# Substitutions in a minibinder against a Desulfosarcina methyltransferase

The target is methylated-DNA--[protein]-cysteine S-methyltransferase from Desulfosarcina, possibly a single domain of it.

Target sequence: MNRYRIVETAFGHAALAFSVEPFRLLEVKLPQADIDSLCQPFDSLCWQIDAHHPAVASIAASLIRYFDGEPIDIPWPVMDFSRFTPSQQAVYRTVATIPYGETASYGQVARMAGFPRAARFVGTTMANNRYPVFIPCHRVIRSDGSPGGFGGGEPLKKRMLALESESAAG

Starting binder: MPYTLEELQEIFDEIAAMDDPDLAKDFFESVADMDPEEILLYMRFPAEELEMNPDDEIARRRYDFLAALYEYKQAQ

Predicted structure:
């Protein structure tokens, strides 16, 4: 049974999509201002709202803390990467190693993942990330320091990078 | 029929107009000096992207470009 929960963060309305028995995190929706647009895809699929499941409550608390400027742990045991190829999974694991408050270029990620010359592949893999924030694709930027694309839009990516930079400094 | 350099340039220009400019530039700089065997191995990446999303037009055009580049370099 697929379910979702709205998460109220300092950056706006986010959402967690999950299944139960067993619990699996299916998708993270980045914060936005329009709650109806956030809910519509789940409601059209007849997913149930479930704000109280204990596993999702823990993950929601982590997401809230992230947007308050705290580094958070990645909930690996409840994530499912089986839809991705081994190459894509290697990219996600590499991105997960980028520390809070730091960044890496698409090319650096490609080299670190073992695929030198495949920065374009890294770009597509970042666009397909189901777990933004937790798998920190916002920390992957262009070699000239500009942010590049992001599922929640470039302004949100810049805000998240600024949040991390301010918090790491302080 | 082997591809001409002009036809390869046309495919390149289409990709550059559709994609992030920095990622497109990195793609072309990466593949420009590959021998045909390297091109075949590299084609796995857009192939995997298309497996994930068959409607990915940029990945489709990159795959087609690599196939055309392979034929061009085999004819040299």
């Amino acid at each position: 049974m697929n379910r979702y929960r709205i998460v109220e963060t300092a950056f706006g309305h986010a959402a967690l999509a999950f299944s139960v028995e067993p619990f699996r995190l299916l998708e993270v929706k980045l914060p936005q201002a329009d709650i109806d647009s956030l809910c519509q895809p789940f409601d059209s699929l007849c997913w149930q709202i479930d704000a109280h499941h204990p596993a999702v409550a823990s993950i929601a608390a982590s997401l809230i803390r992230y947007f308050d400027g705290e580094p958070i742990d990645i909930p690996w045991p409840v994530m499912d990467f089986s839809r991705f190829t081994p190459s894509q999974q290697a990219v996600y694991r590499t991105v997960a190693t980028i520390p809070y408050g730091e960044t890496a270029s698409y090319g650096q990620v490609a080299r670190m993942a073992g695929f030198p010359r495949a920065a374009r592949f890294v770009g597509t893999t970042m666009a397909n990330n189901r777990y933004p924030v937790f798998i920190p694709c916002h920390r992957v930027i262009r070699s000239d320091g500009s942010p590049g694309g992001f599922g929640g839009g470039e302004p949100l990516k810049k805000r998240m990078l600024a949040l991390e930079s301010e918090s790491a400094a302080g | 029929m082997p591809y001409t350099l002009e036809e390869l340039q046309e495919i390149f220009d289409e990709i550059a107009a559709m994609d992030d400019p920095d990622l497109a530039k990195d793609f072309f700089e990466s593949v420009a000096d590959m021998d045909p065997e390297e091109i075949l191995l590299y084609m796995r990446f857009p192939a995997e992207e298309l497996e994930m999303n068959p409607d990915d037009e940029i990945a489709r055009r990159r795959y087609d470009f690599l196939a055309a580049l392979y034929e061009y370099k085999q004819a040299q």

Nothing here is measured in a lab: all structures and effects come from computational prediction.

## The binder's helices and nearby loops

The first mutant combines S30I, E49Q, D56E and R62V. Binder Ser30 hydrogen-bonds to the target's Arg117 backbone and Glu49 to target Thr124, which Asp56 grazes. Binder Arg62 lies against the like-charged target Arg120. The set is expected to weaken the complex, so the starting binder remains the current lead. The mutant cannot be placed reliably, and no single substitution can be blamed.

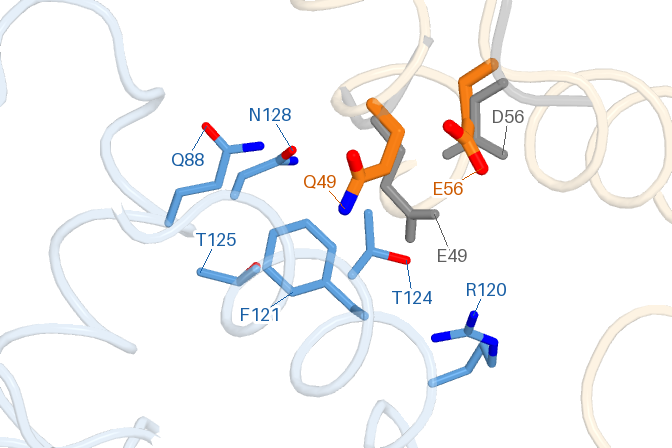
E49Q and D56E laid onto the earlier pose near target Arg120, Phe121 and Thr124, with old side chains gray, new ones orange and target residues blue. Dashes in these pictures mark polar contacts in a single prediction; the discussion ignores those that don't recur across predictions.

Next come K25M, F27D, F45L and R62Y. Binder Lys25 has no lasting contact, Phe27 and Arg62 reach target Arg120, and Phe45 rests on target Phe115, Ala118 and Phe121. Evaluated together, they help predicted binding, and this mutant becomes the current lead. The binder repositions, with Leu45 retaining both phenylalanines, Tyr62 against Arg120, Met25 grazing it and Asp27 free. Relief of charge repulsion may contribute, but the earlier mutant also lacked Arg62, and no substitution is isolated.

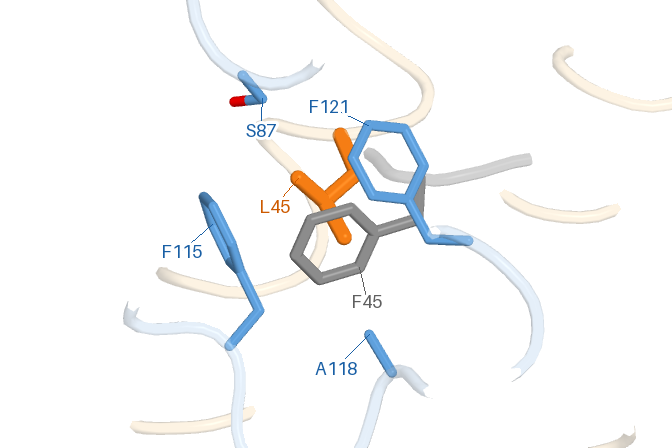
F45L beside target Phe115, Ala118 and Phe121.

R44Q replaces a binder arginine in helix 3 that only brushes target Ser87. Predicted binding is diminished. Gln44 grazes target Phe115, and distant binder Ala24 loses target Ala119. These small changes do not clearly explain the result.

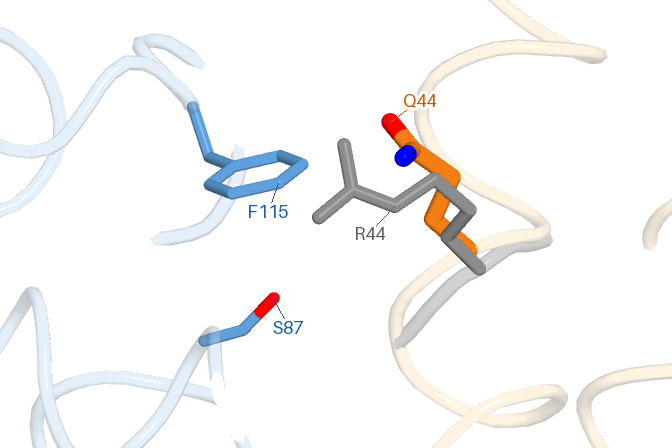
R44Q with target Ser87 and Phe115.

A24M, M25L, I58E and Y62H are tried together. Binder Ala24 sits against target Tyr106 and Ala119, while Tyr62 leans on target Arg120, which Met25 and Ile58 skim. The predicted binding call is a loss. Met24 now meets Arg120 and Leu25 meets Ala119, while His62 makes only faint contact and Glu58 none. Binder Asp22 and Asp26 lose hydrogen bonds, suggesting that their loop is disturbed.

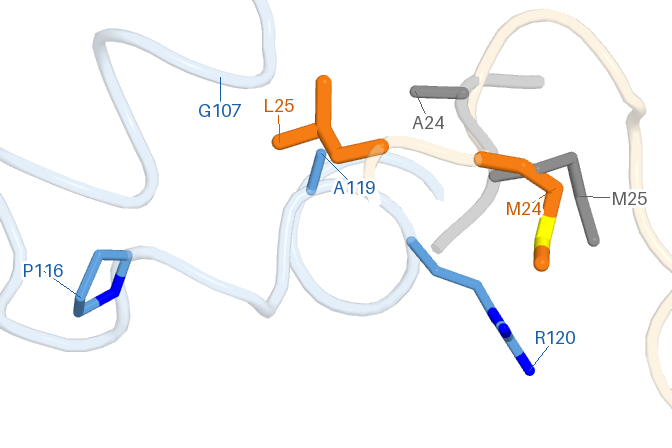
A24M and M25L near target Ala119 and Arg120, with the old binder laid onto the new pose.

M25Q changes a binder loop residue in slight contact with target Arg120. It is expected to strengthen the complex and joins the current lead. Gln25 lightly touches target Ala119 and Arg120, and binder Glu49 gains contact with target Phe121. A neutral polar group may suit this exposed spot, though the contacts are too faint to say.

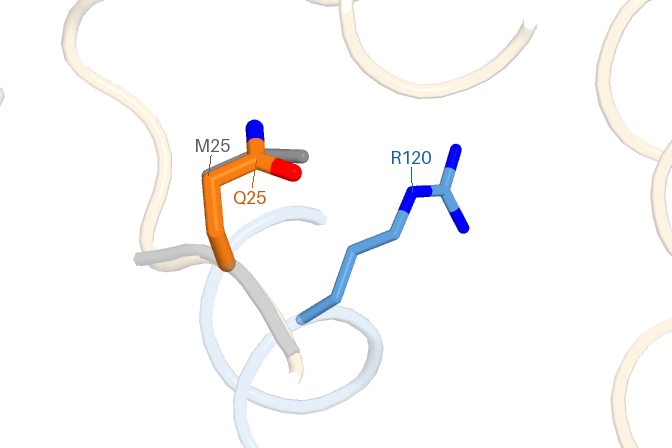
M25Q next to target Arg120.

## Helix 3 and the loop before helix 2

E48P replaces a helix 3 glutamate of the binder that contacts target Thr85 and Pro86 and hydrogen-bonds to Ser87, including its backbone. On evaluation, it hurts predicted binding badly. No dependable bound arrangement emerges. Proline cannot reproduce the glutamate's hydrogen bonds and may also distort the helix.

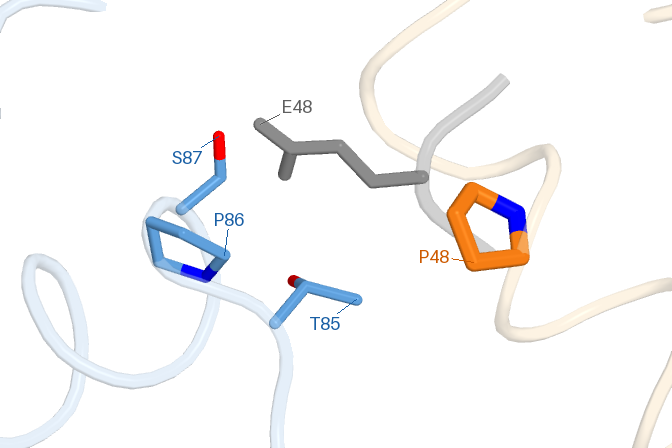
E48P by target Thr85, Pro86 and Ser87.

L45I alters the binder leucine lying against target Phe115 and Phe121. The mutant's predicted binding is diminished. Ile45 reaches both rings, but binder Tyr42 loses target Ala118 and binder Glu49 loses Phe121. Shape probably matters here, since isoleucine branches closer to the backbone and may unsettle its neighbours.

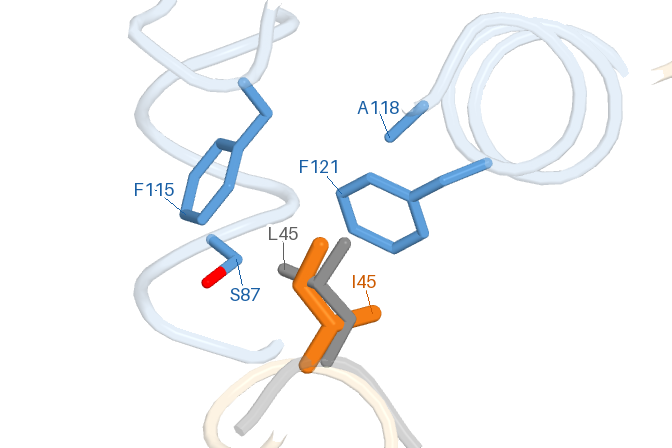
L45I with target Phe115 and Phe121.

D26A removes a binder aspartate that contacts target Ala118 and Arg120 and hydrogen-bonds to the backbone of Ala119 and Arg120. The predicted call is a large loss. Ala26 merely skims target Arg117, and the binder moves. The carboxylate probably caps the start of a target helix, where exposed backbone NH groups welcome a negative charge.

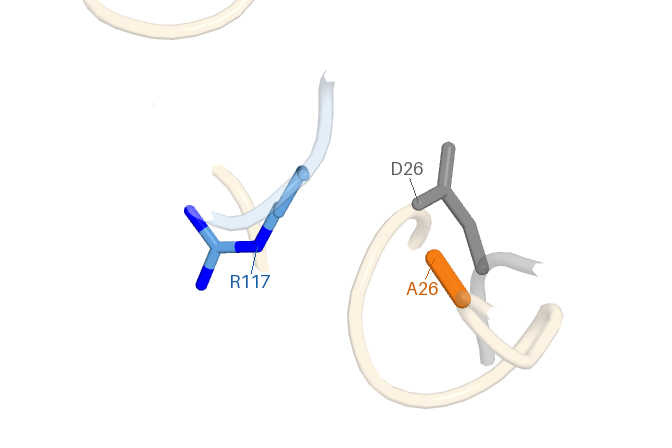
D26A near target Arg117, with the old binder laid onto the new pose.

A24V enlarges the binder alanine nestled against target Tyr106 and Ala119. It is expected to weaken the complex. Val24 holds no lasting contact, and binder Asp19 no longer lies against target Arg120. Together with the Met24 mutant, this suggests little room for a larger side chain in this pose.

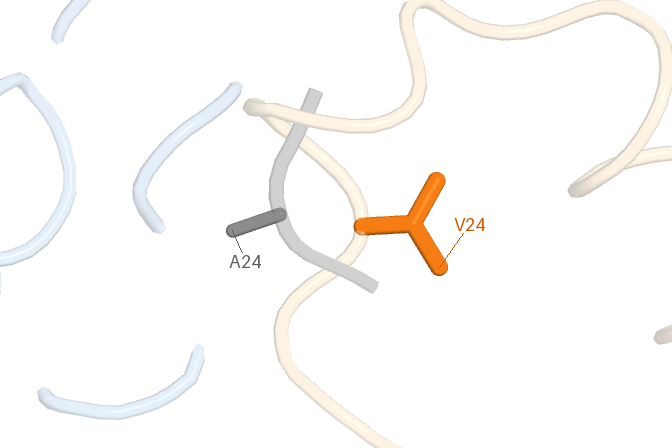
A24V, with the old binder laid onto the new pose and no target residue close enough to draw.

The next mutant carries L23M, D26Q, R44Q and L45A. Binder Leu23 contacts target Gly123 and Thr124, Asp26 bonds to the backbone of target Ala119 and Arg120, Arg44 brushes target Ser87, and Leu45 meets target Phe115 and Phe121. In combination they hurt predicted binding severely, and no credible pose is found. R44Q is already unfavorable alone, and losing the Asp26 charge and Leu45 bulk plausibly adds to that.

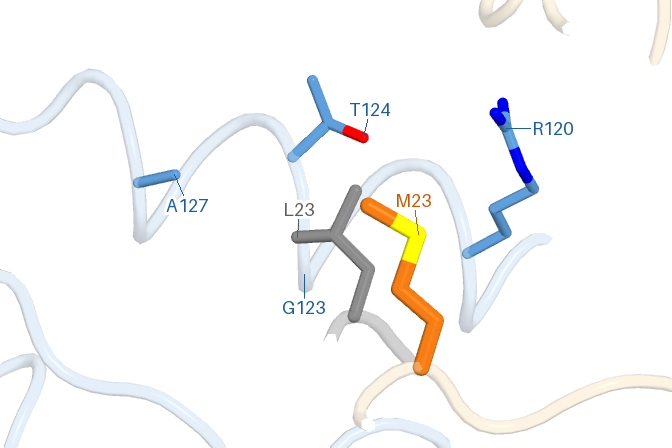
L23M near target Arg120, Gly123 and Thr124.

## Around the target's arginines and phenylalanines

V31T puts a hydroxyl on a binder helix 2 residue that just reaches target Arg117. Predicted binding is about preserved, and the current lead keeps valine. Thr31 makes no persistent contact, while binder Ser30 gains a hydrogen bond to Arg117. Position 31 seems peripheral.

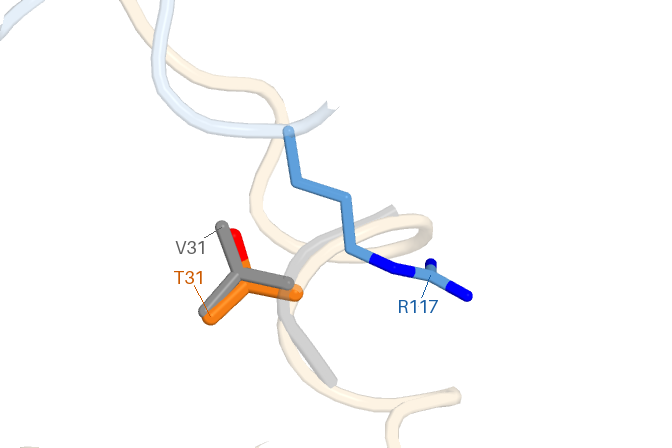
V31T beside target Arg117.

L23Y, Q25K, L45F and Y62E follow as a group. Binder Leu23 contacts target Gly123 and Thr124, Gln25 skims target Ala119 and Arg120, Leu45 meets target Phe115 and Phe121, and Tyr62 now has no lasting partner. The predicted call is a loss. In a shifted pose, Tyr23 lies against target Tyr106, Ala119 and Arg120, and Phe45 adds Ser87 and Ala118. Lys25 grazes target Ser143 and Glu62 grazes Arg120, but binder Ala24 loses Tyr106 and Asp26 loses Ala118. The aromatics' broader contact may come at the loop's expense.

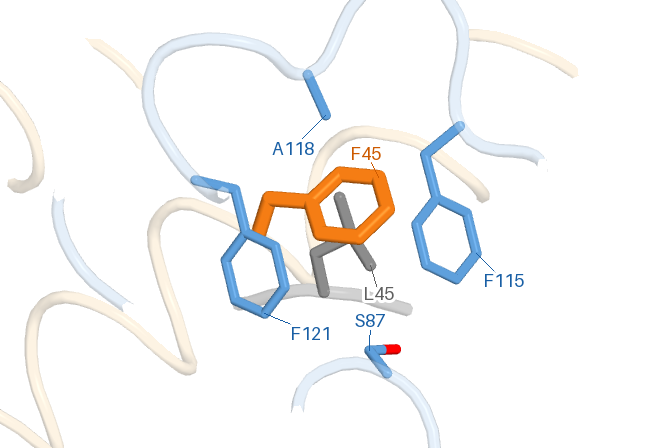
L45F among target Ser87, Phe115, Ala118 and Phe121.

D19E lengthens a binder loop residue that forms a salt bridge with target Arg120. It is expected to leave the complex essentially unchanged and is not carried forward. Glu19 keeps the bridge, so charge probably matters more than reach.

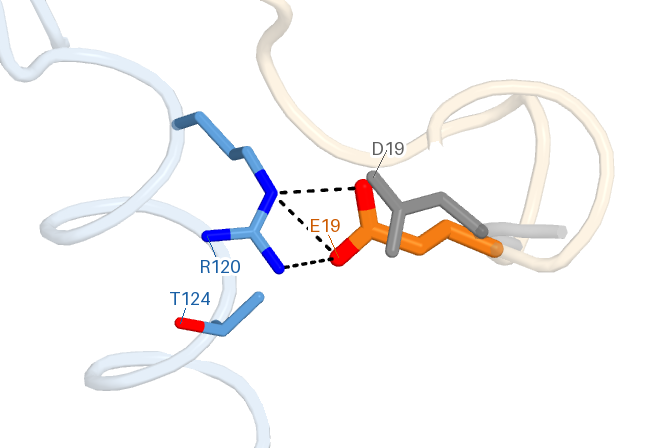
D19E with target Arg120 and Thr124.

P46A replaces a proline in binder helix 3 that has no regular contact with the target. On evaluation, it helps predicted binding and enters the current lead. Ala46 makes no contact either, but the binder resettles. Its Asp20 forms a salt bridge with target Arg142 and Asp22 hydrogen-bonds to the target's Ser143 backbone, while Leu23 leaves target Thr124. Alanine restores a backbone NH and may let the helix adopt a better-fitting shape.

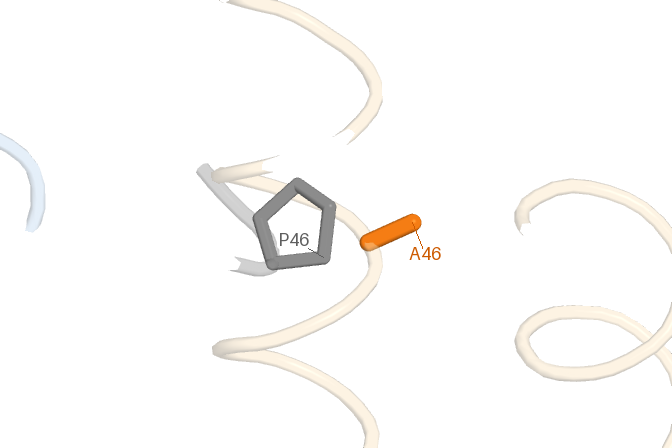
P46A, with no target residue close enough to draw.

Y42F removes the hydroxyl from a binder tyrosine that contacts target Phe115, Arg117 and Ala118 and hydrogen-bonds to the Arg117 backbone. The mutant's predicted binding is diminished. Phe42 loses that bond and Phe115, and binder Met34 comes away from Arg117. The hydroxyl likely holds the ring in place against this target loop.

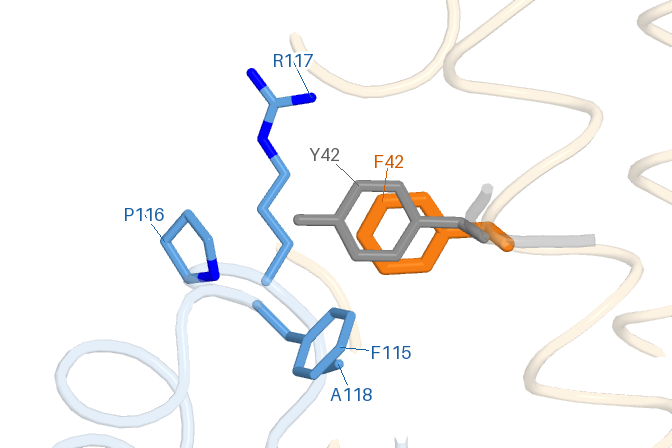
Y42F against target Phe115, Arg117 and Ala118.

L23M is tried alone, with binder Leu23 now resting on target Tyr106, Ala119 and Arg120. The predicted call is no real change, so leucine stays. Met23 reaches the same residues, suggesting that either flexible hydrophobic chain fits.

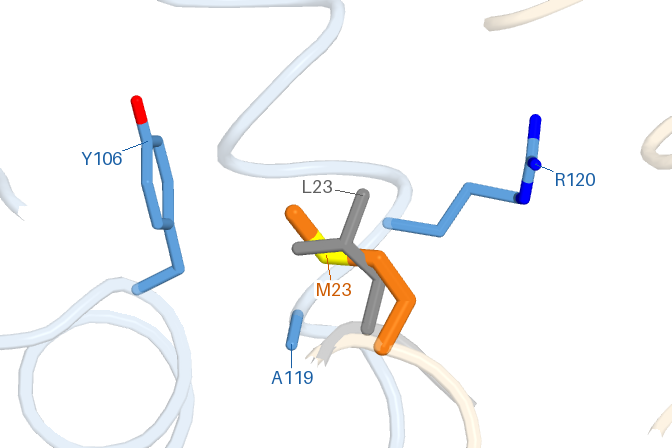
L23M with target Tyr106, Ala119 and Arg120.

Another mutant combines D19Y, D20S, E48T and A59V. Binder Asp19 and Asp20 form salt bridges with target Arg120 and Arg142 respectively, Glu48 hydrogen-bonds to target Thr85 and Gln88, and Ala59 brushes Arg120. The set is expected to weaken the complex greatly and is dropped. It has no reliable pose. Removing these carboxylates from a positively charged site is a likely cause, though their shares cannot be separated.

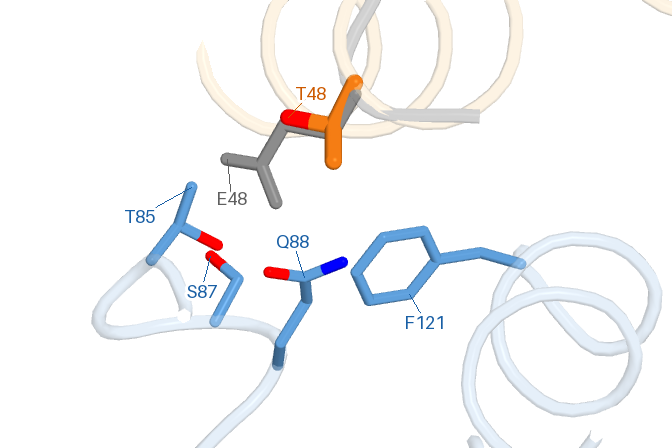
E48T near target Thr85, Ser87, Gln88 and Phe121.

## The whole interface

The best design carries K25Q (by way of methionine), F27D, F45L, P46A and R62Y. Its interface is modelled with confidence, and its predicted binding is far better than the starting binder's.

Final binder: MPYTLEELQEIFDEIAAMDDPDLAQDDFESVADMDPEEILLYMRLAAEELEMNPDDEIARRYYDFLAALYEYKQAQ

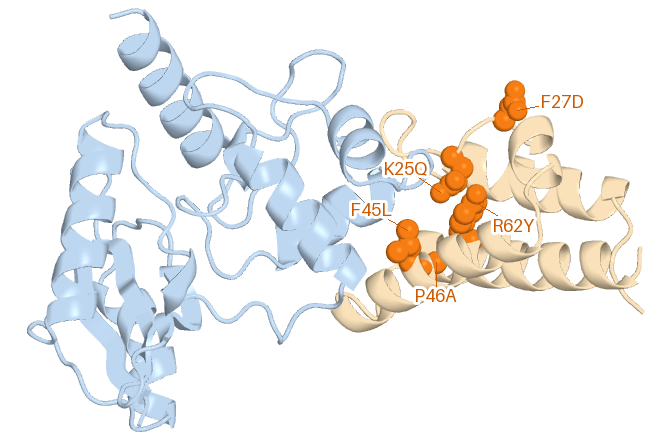
The final complex, target pale blue and binder pale orange, with side chains that differ from the start as orange spheres.

The predictions favor acidic binder residues around the target's arginines. In the final model, Asp19, Glu49 and Asp56 pair with target Arg120, Asp20 with Arg142, and Asp26 with Arg117, while Asp22 hydrogen-bonds to target Ser143. Single substitutions support keeping Asp26, whereas position 19 accepts either acid.

On binder helix 3, they favor Tyr42 with its hydroxyl for the target's Arg117 backbone, Leu45 against target Phe115 and Phe121, and Glu48 for target Thr85 and Gln88. Binder Met52 also covers the target surface around Phe121 and Thr124, though it is never varied. Elsewhere in the binder, leucine or methionine suits position 23, and the preferred choices are a small residue at 24, glutamine at 25 and arginine at 44.

The predictions argue against proline at binder positions 46 and 48, isoleucine at 45, phenylalanine at 42, added bulk at 24, and stripping away the carboxylates that face the target.